The target was an AAA family ATPase from Xanthomonadaceae, and the sequence used may represent just one of its domains.

Target sequence: MRNSIIVHGPSGCGKTLHRVAIARHFGLAHILDDQDPHALPPGIHASTLLLTSVDLTGTREIAGCDVMTYQAAATAAGVFAPVSQCTGD

Starting design, a 93-residue minibinder: SLNHSFMSKELLEIAQQWFDFIKKKLDKGEDVSRAAKNLANMLLQNMGESEEFRDLREAAKEAKEHPEKFGEKEYEKMYRLFKAYSKAALAAQ

The site on the target ran from a strand (His30, Ile31, Leu32, Asp33) into a loop, acidic at Asp34 and Asp36 and nonpolar at Ala39, Leu40, Pro41, Pro42 and Ile44. The binder's first helix lay against His30 and the nonpolar stretch, while its second met Leu32 and the aspartates. All structures and binding outcomes here were predicted, with no affinity measurements behind them. Each design was made from the parent, meaning the best binder so far, and compared with it.

The first design was p.Glu10Lys/p.Asn38Arg/p.Met42Gln. Glu10 had rested on target His30 and Met42 on target Leu32, while Asn38 had hydrogen-bonded to target Gln35 and to the backbone of Asp36 and Ala39. Computed binding fell steeply, and no reliable complex emerged. A bulky arginine in the loop or a polar glutamine against leucine could have been responsible, but the changes could not be judged separately.

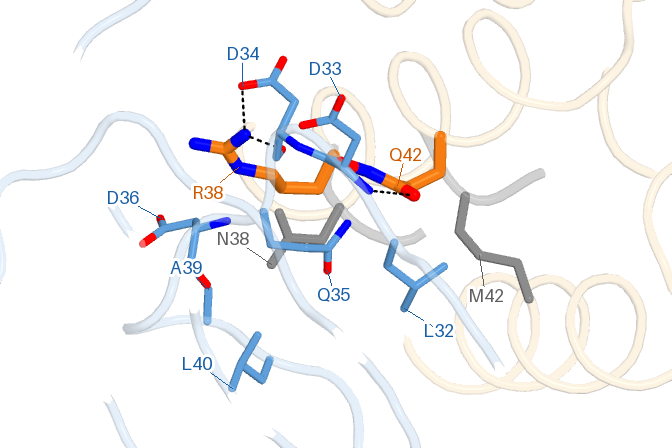
p.Asn38Arg/p.Met42Gln near target Leu32, Gln35, Asp36 and Ala39, with old side chains gray, new ones orange and target residues blue. These views use one predicted model apiece and draw its polar contacts as dashes; a bond that most other predictions lack is treated as absent in the text.

p.Glu10Asp shortened the first-helix acid that lay against target His30. The design ranked about the same, so the parent stayed. Aspartate still reached the histidine, suggesting that either length of acid would serve.

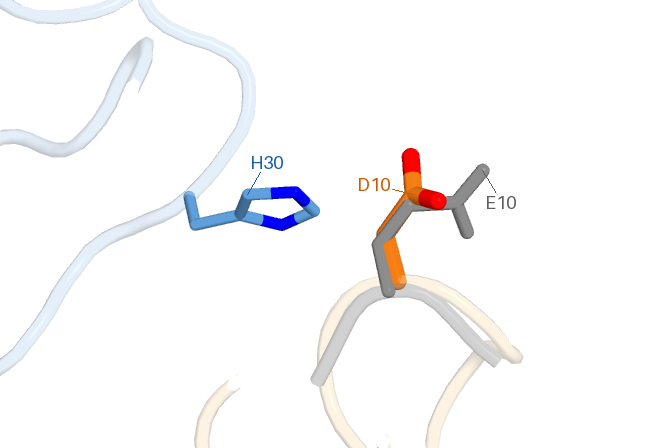
p.Glu10Asp beside target His30.

In p.Gln17Gly/p.Val32Ala/p.Lys37Arg, binder Gln17 had only grazed target Pro41 and Gly43, and binder Val32 and Lys37 had lacked steady partners. The result was a predicted gain, and this became the parent. Arg37 formed a salt bridge with target Asp34, and binder Asn41 added a hydrogen bond to the same aspartate. Gly17 only brushed Pro41, and Ala32 stayed off the target. The new charge pair was a plausible cause, though its share was not isolated.

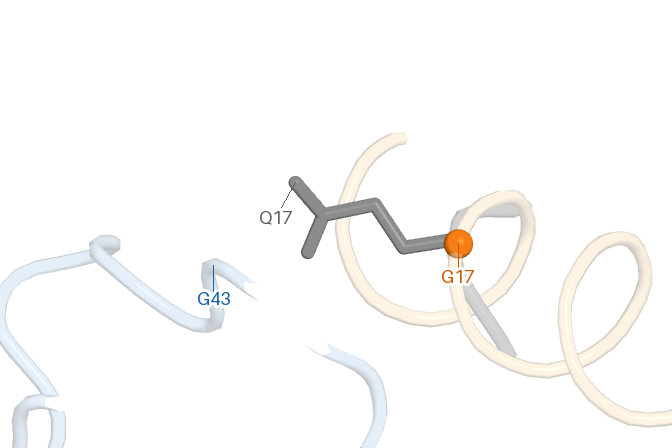
p.Gln17Gly beside target Gly43.

p.Asn38Gln lengthened the second-helix amide that bonded to the target loop at Gln35, Asp36 and Ala39. By the model, the design was far less likely to bind, and its placement was uncertain. The extra methylene probably pushed the amide out of register with the loop backbone.

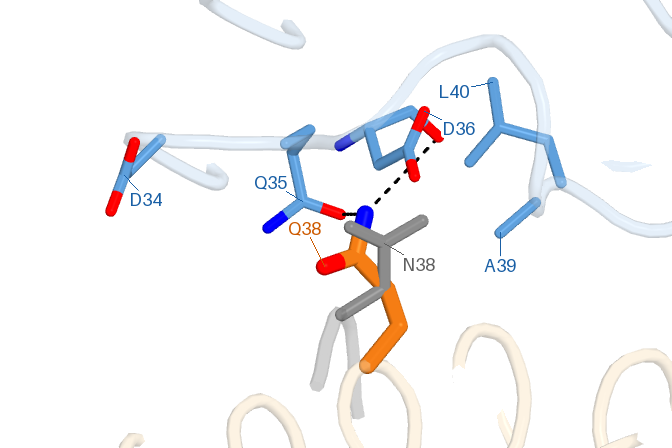
p.Asn38Gln among target Gln35, Asp36 and Ala39.

p.Ser8Tyr enlarged a binder loop residue that had skimmed target His30. Computed binding held level, and the change was not kept. The tyrosine found no lasting partner, consistent with a position outside the working interface.

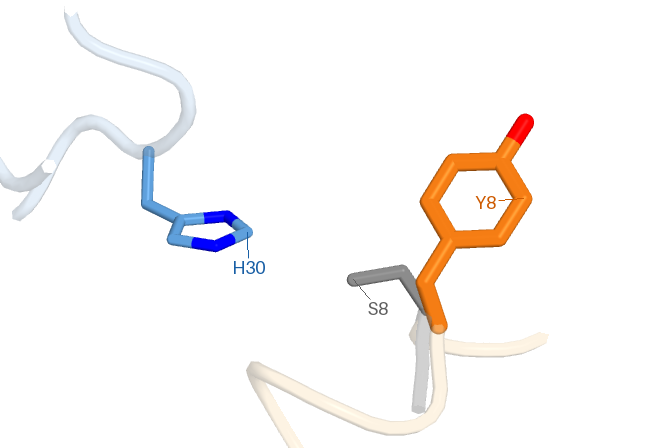
p.Ser8Tyr near target His30.

p.Asn41Phe replaced a second-helix amide that hydrogen-bonded to target Asp34, including its backbone. The design ranked worse. Phenylalanine lay against Asp34 and binder Gln45 picked up a hydrogen bond there, but the Arg37 salt bridge disappeared. A ring unable to donate hydrogen bonds seemed a poor neighbor for this acid.

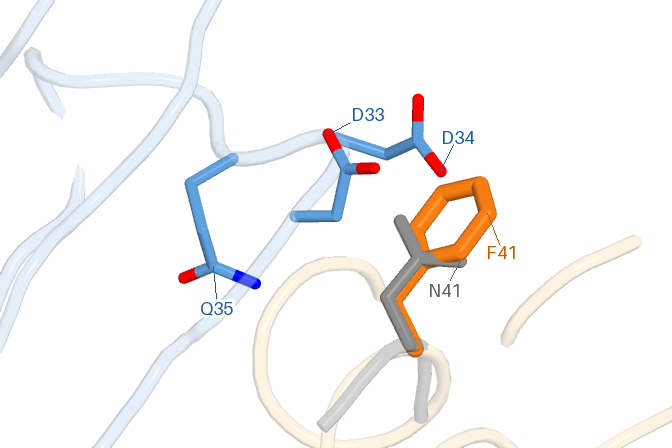
p.Asn41Phe beside target Asp33, Asp34 and Gln35.

p.Gln45Glu altered a residue that leaned on target Asp33 and hydrogen-bonded to its backbone. This brought a predicted loss. Glu45 kept no steady contact, probably because it had given up the amide's hydrogen-bond donor and carried negative charge toward Asp33 and Asp34.

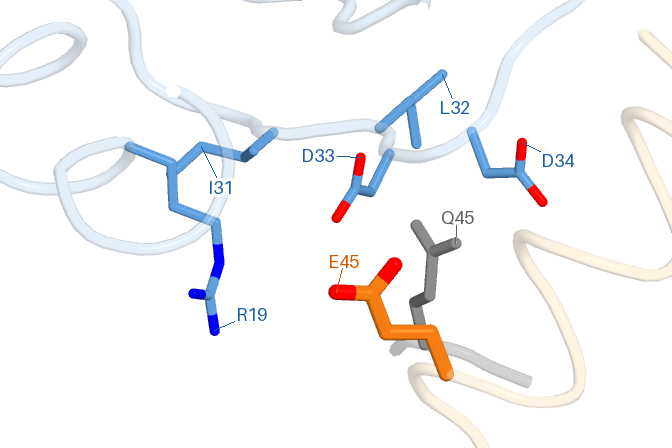
p.Gln45Glu near target Asp33 and Asp34.

p.Ser8Thr/p.Arg37Leu/p.Gln45Arg changed the serine near target His30, the arginine paired with Asp34 and the glutamine bonded to Asp33. It ranked far worse, with no dependable binding arrangement. Leucine could not form the salt bridge, and arginine may have been too long for position 45, so two holds on the acidic stretch may have gone together.

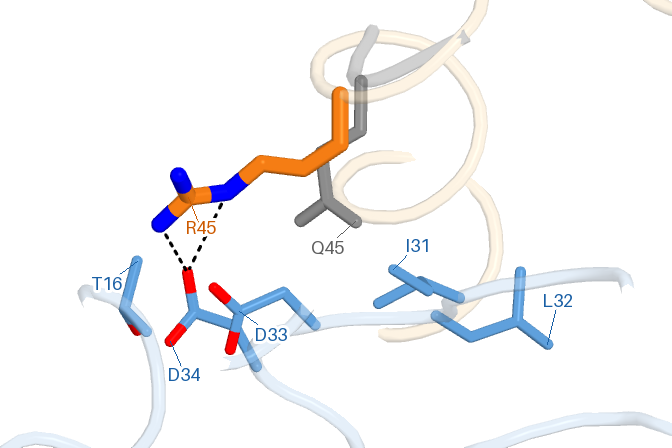
p.Gln45Arg near target Leu32, Asp33 and Asp34.

p.Asn38His put a ring in place of the amide that engaged target Gln35, Asp36 and Ala39. Computed binding dropped sharply, and the model could not dock the binder with confidence. Histidine can hydrogen-bond, but its larger, rigid shape presumably did not fit the loop.

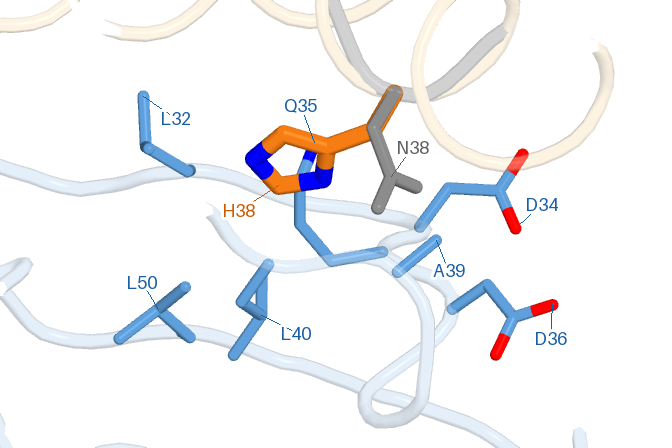
p.Asn38His, laid onto the parent's pose, among target Gln35, Asp36, Ala39 and Leu40.

p.Gln45Asn shortened the amide that reached the backbone of target Asp33. The predicted loss was large. Asn45 bonded to target Asp34 instead, and binder Asn41 lost the extra bond it had gained there. The shorter side chain apparently fell short of Asp33 and may have competed with its neighbor.

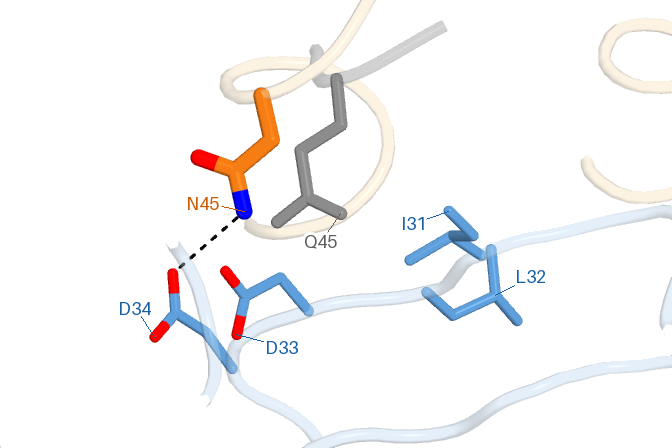
p.Gln45Asn beside target Asp33 and Asp34.

p.Asn38Gly removed the side chain that bonded to the backbone of target Asp36 and Ala39. The design was about as likely to bind, by the model, and the parent was retained. Gly38 preserved the main-chain hydrogen bond to target Gln35, although binder Trp18 slipped off target Leu40. The asparagine's side-chain bonds were thus dispensable here, perhaps because glycine let the loop approach unobstructed.

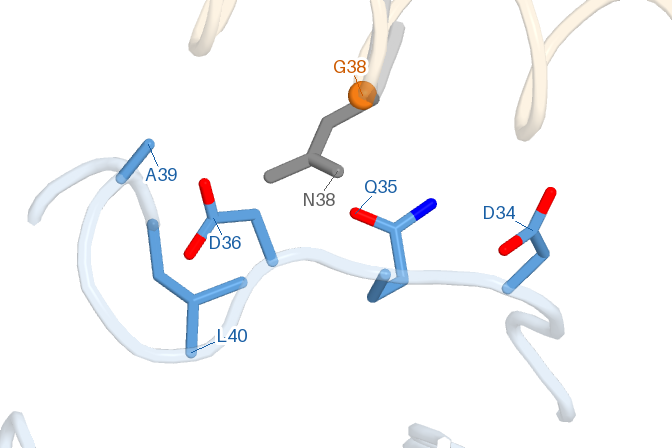
p.Asn38Gly among target Gln35, Asp36, Ala39 and Leu40.

p.Gln45Ile swapped the amide bonded to target Asp33 for a branched hydrocarbon. It ranked far worse. Isoleucine still pressed against Asp33 but offered no hydrogen bond, which suggested that touching this polar strand was not enough.

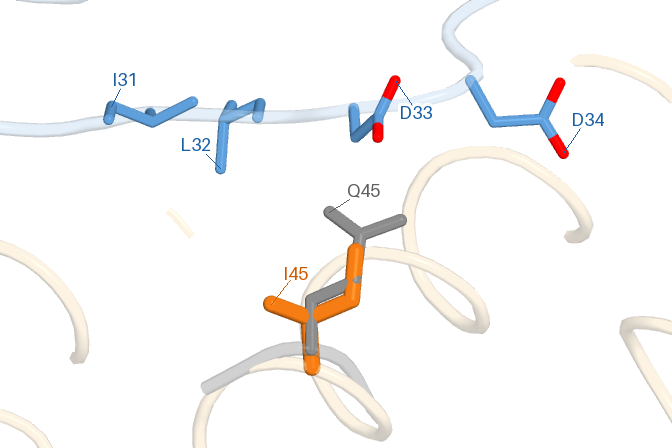
p.Gln45Ile beside target Leu32, Asp33 and Asp34.

In p.Phe21Glu/p.Ala35Lys/p.Gln45Asn, binder Phe21 had covered target Leu40, Pro41 and Pro42, Ala35 had brushed target Ala39, and Gln45 had held Asp33. Computed binding was essentially unchanged, and none of these was carried forward. Glu21 kept the prolines but lost Leu40, Lys35 lay along Ala39 and Pro41, and Asn45 hardly met Asp33. Binder Asn41 also settled against target Asp34, and binder Asn46 bonded to the backbone of target Ile31. These additions may have offset p.Gln45Asn, which had been costly alone.

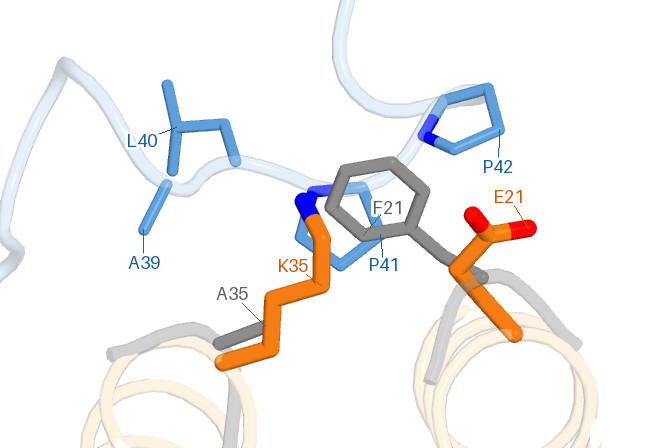
p.Phe21Glu/p.Ala35Lys near target Ala39, Leu40, Pro41 and Pro42.

p.Arg37Ser removed the positive charge paired with target Asp34. By the model, the design was less likely to bind. Serine made no stable contact, and binder Asn41 again lost its extra bond to Asp34. This supported the idea that arginine's reach and charge had contributed to the earlier gain.

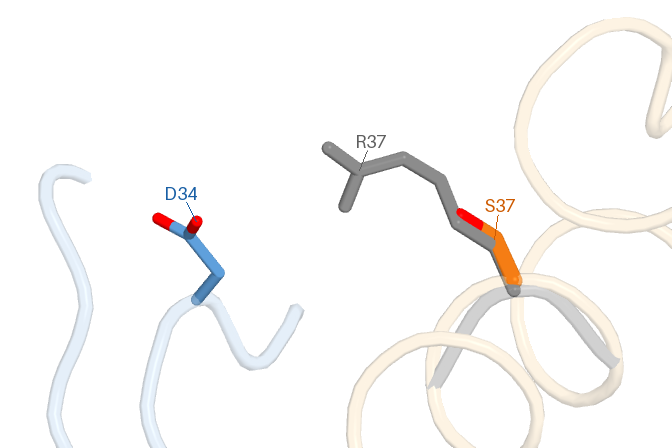
p.Arg37Ser near target Asp34.

p.Asn38Ser placed a small hydroxyl where the amide had met target Gln35, Asp36 and Ala39. Computed binding went down steeply, leaving no trustworthy pose. Size alone could not explain this, since glycine had been tolerated, and the contacts offered no clear reason.

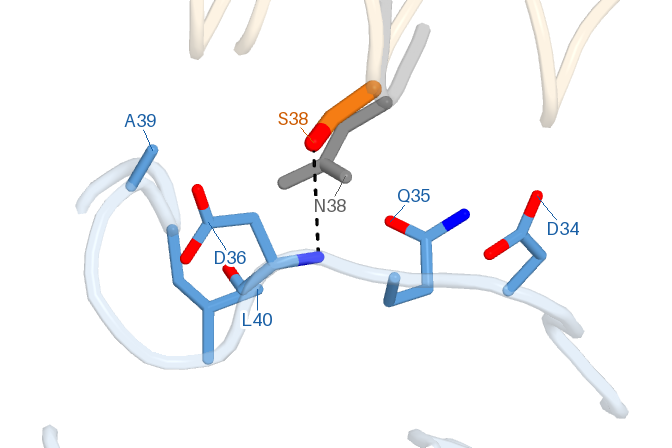
p.Asn38Ser among target Gln35, Asp36 and Ala39.

p.Met42Leu changed the second-helix residue lying on target Leu32. The design ranked better and became the parent. Leu42 kept that contact, while binder Asn41 gave up its extra bond to target Asp34, evidently not a required one. The less flexible leucine may have seated more snugly on the strand, though no new partner accounted for the gain.

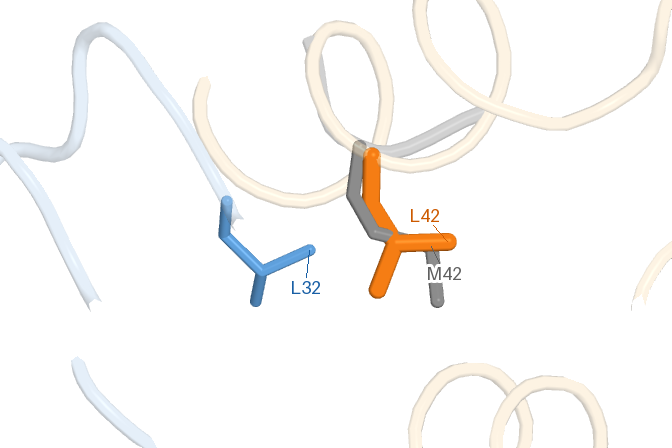
p.Met42Leu against target Leu32.

p.Glu10Phe replaced an acid that, in this parent, only skimmed target His30. A large predicted loss followed. Phe10 lay against the histidine, but binder Ile14 lost its own contact there. The ring may have crowded an edge that had accommodated either acid.

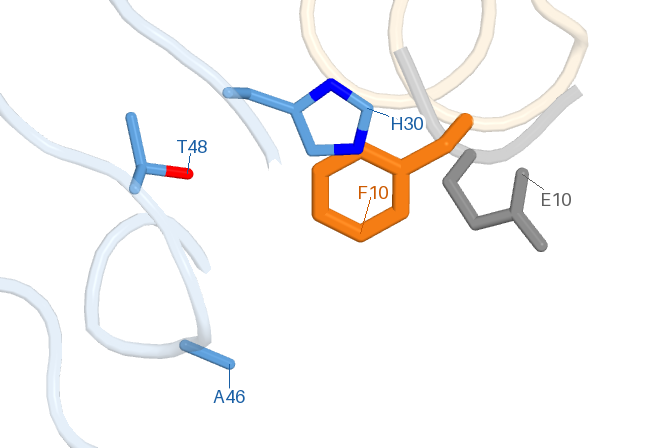
p.Glu10Phe near target His30, Ala46 and Thr48.

p.Trp18Phe trimmed the first-helix aromatic that rested on target Leu40 and Pro41. Computed binding went up, and the design became the parent. Phe18 retained both partners and also reached target Ile44, while binder Ile14 moved from His30 to Ile44. The smaller ring seemed to let the helix settle more closely onto the nonpolar patch.

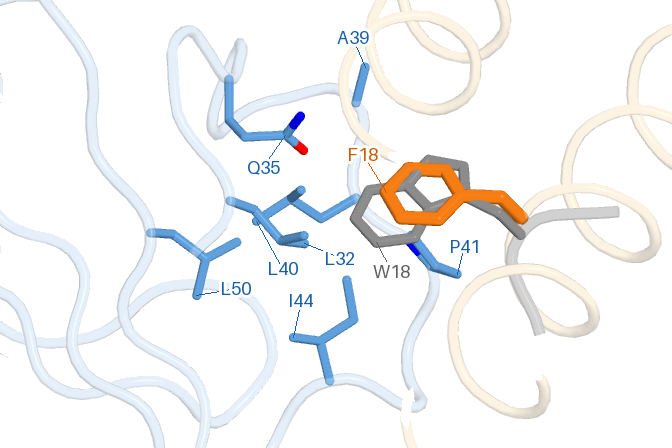
p.Trp18Phe among target Leu40, Pro41 and Ile44.

p.Asn38Gln was tried on this updated parent, where Asn38 still engaged target Gln35, Asp36 and Ala39. It was far less likely to bind, by the model, and again had no reliable placement. The new nonpolar contacts apparently could not compensate for an overlong amide at the loop.

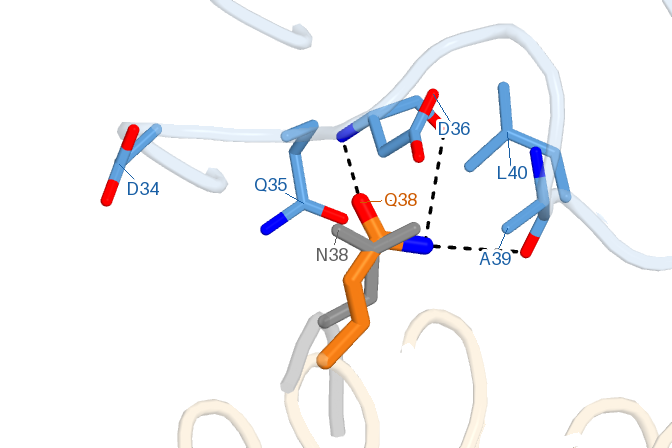
p.Asn38Gln near target Asp34, Gln35, Asp36 and Ala39.

The best design overall was p.Gln17Gly/p.Trp18Phe/p.Val32Ala/p.Lys37Arg/p.Met42Leu. It ranked far better than the starting binder, and its interface was predicted with confidence.

Final sequence: SLNHSFMSKELLEIAQGFFDFIKKKLDKGEDASRAARNLANLLLQNMGESEEFRDLREAAKEAKEHPEKFGEKEYEKMYRLFKAYSKAALAAQ

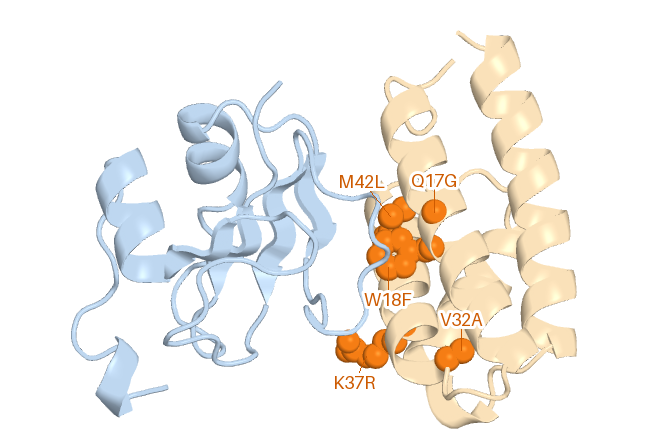
The whole final complex, with the target pale blue, the binder pale orange and side chains that differ from the start as orange spheres.

Against this target, the predictions favored a binder with closely fitted nonpolar side chains flanking a polar grip on the acidic stretch. Phenylalanine was preferred to tryptophan at binder position 18, joining Ile14 and Phe21 over the target's Ala39, Leu40, Pro41 and Ile44. Leucine was preferred to methionine at position 42, against target Leu32. At the His30 edge, beside binder Leu11, position 10 accepted either acid but fared badly with phenylalanine.

For the polar grip, the predictions favored arginine at binder position 37 to pair with target Asp34, alongside the untested Arg34 that paired with target Asp36. They also favored amides of the proper length for the target backbone: Asn38 at Asp36 and Ala39, Asn41 at Asp34, and Gln45 at Asp33. Position 38 tolerated glycine, but not glutamine, histidine or serine. The other changes to avoid, by the model, were a short uncharged residue at 37, an aromatic ring at 41, and an acid, a hydrocarbon or, without compensating changes, a shorter amide at 45.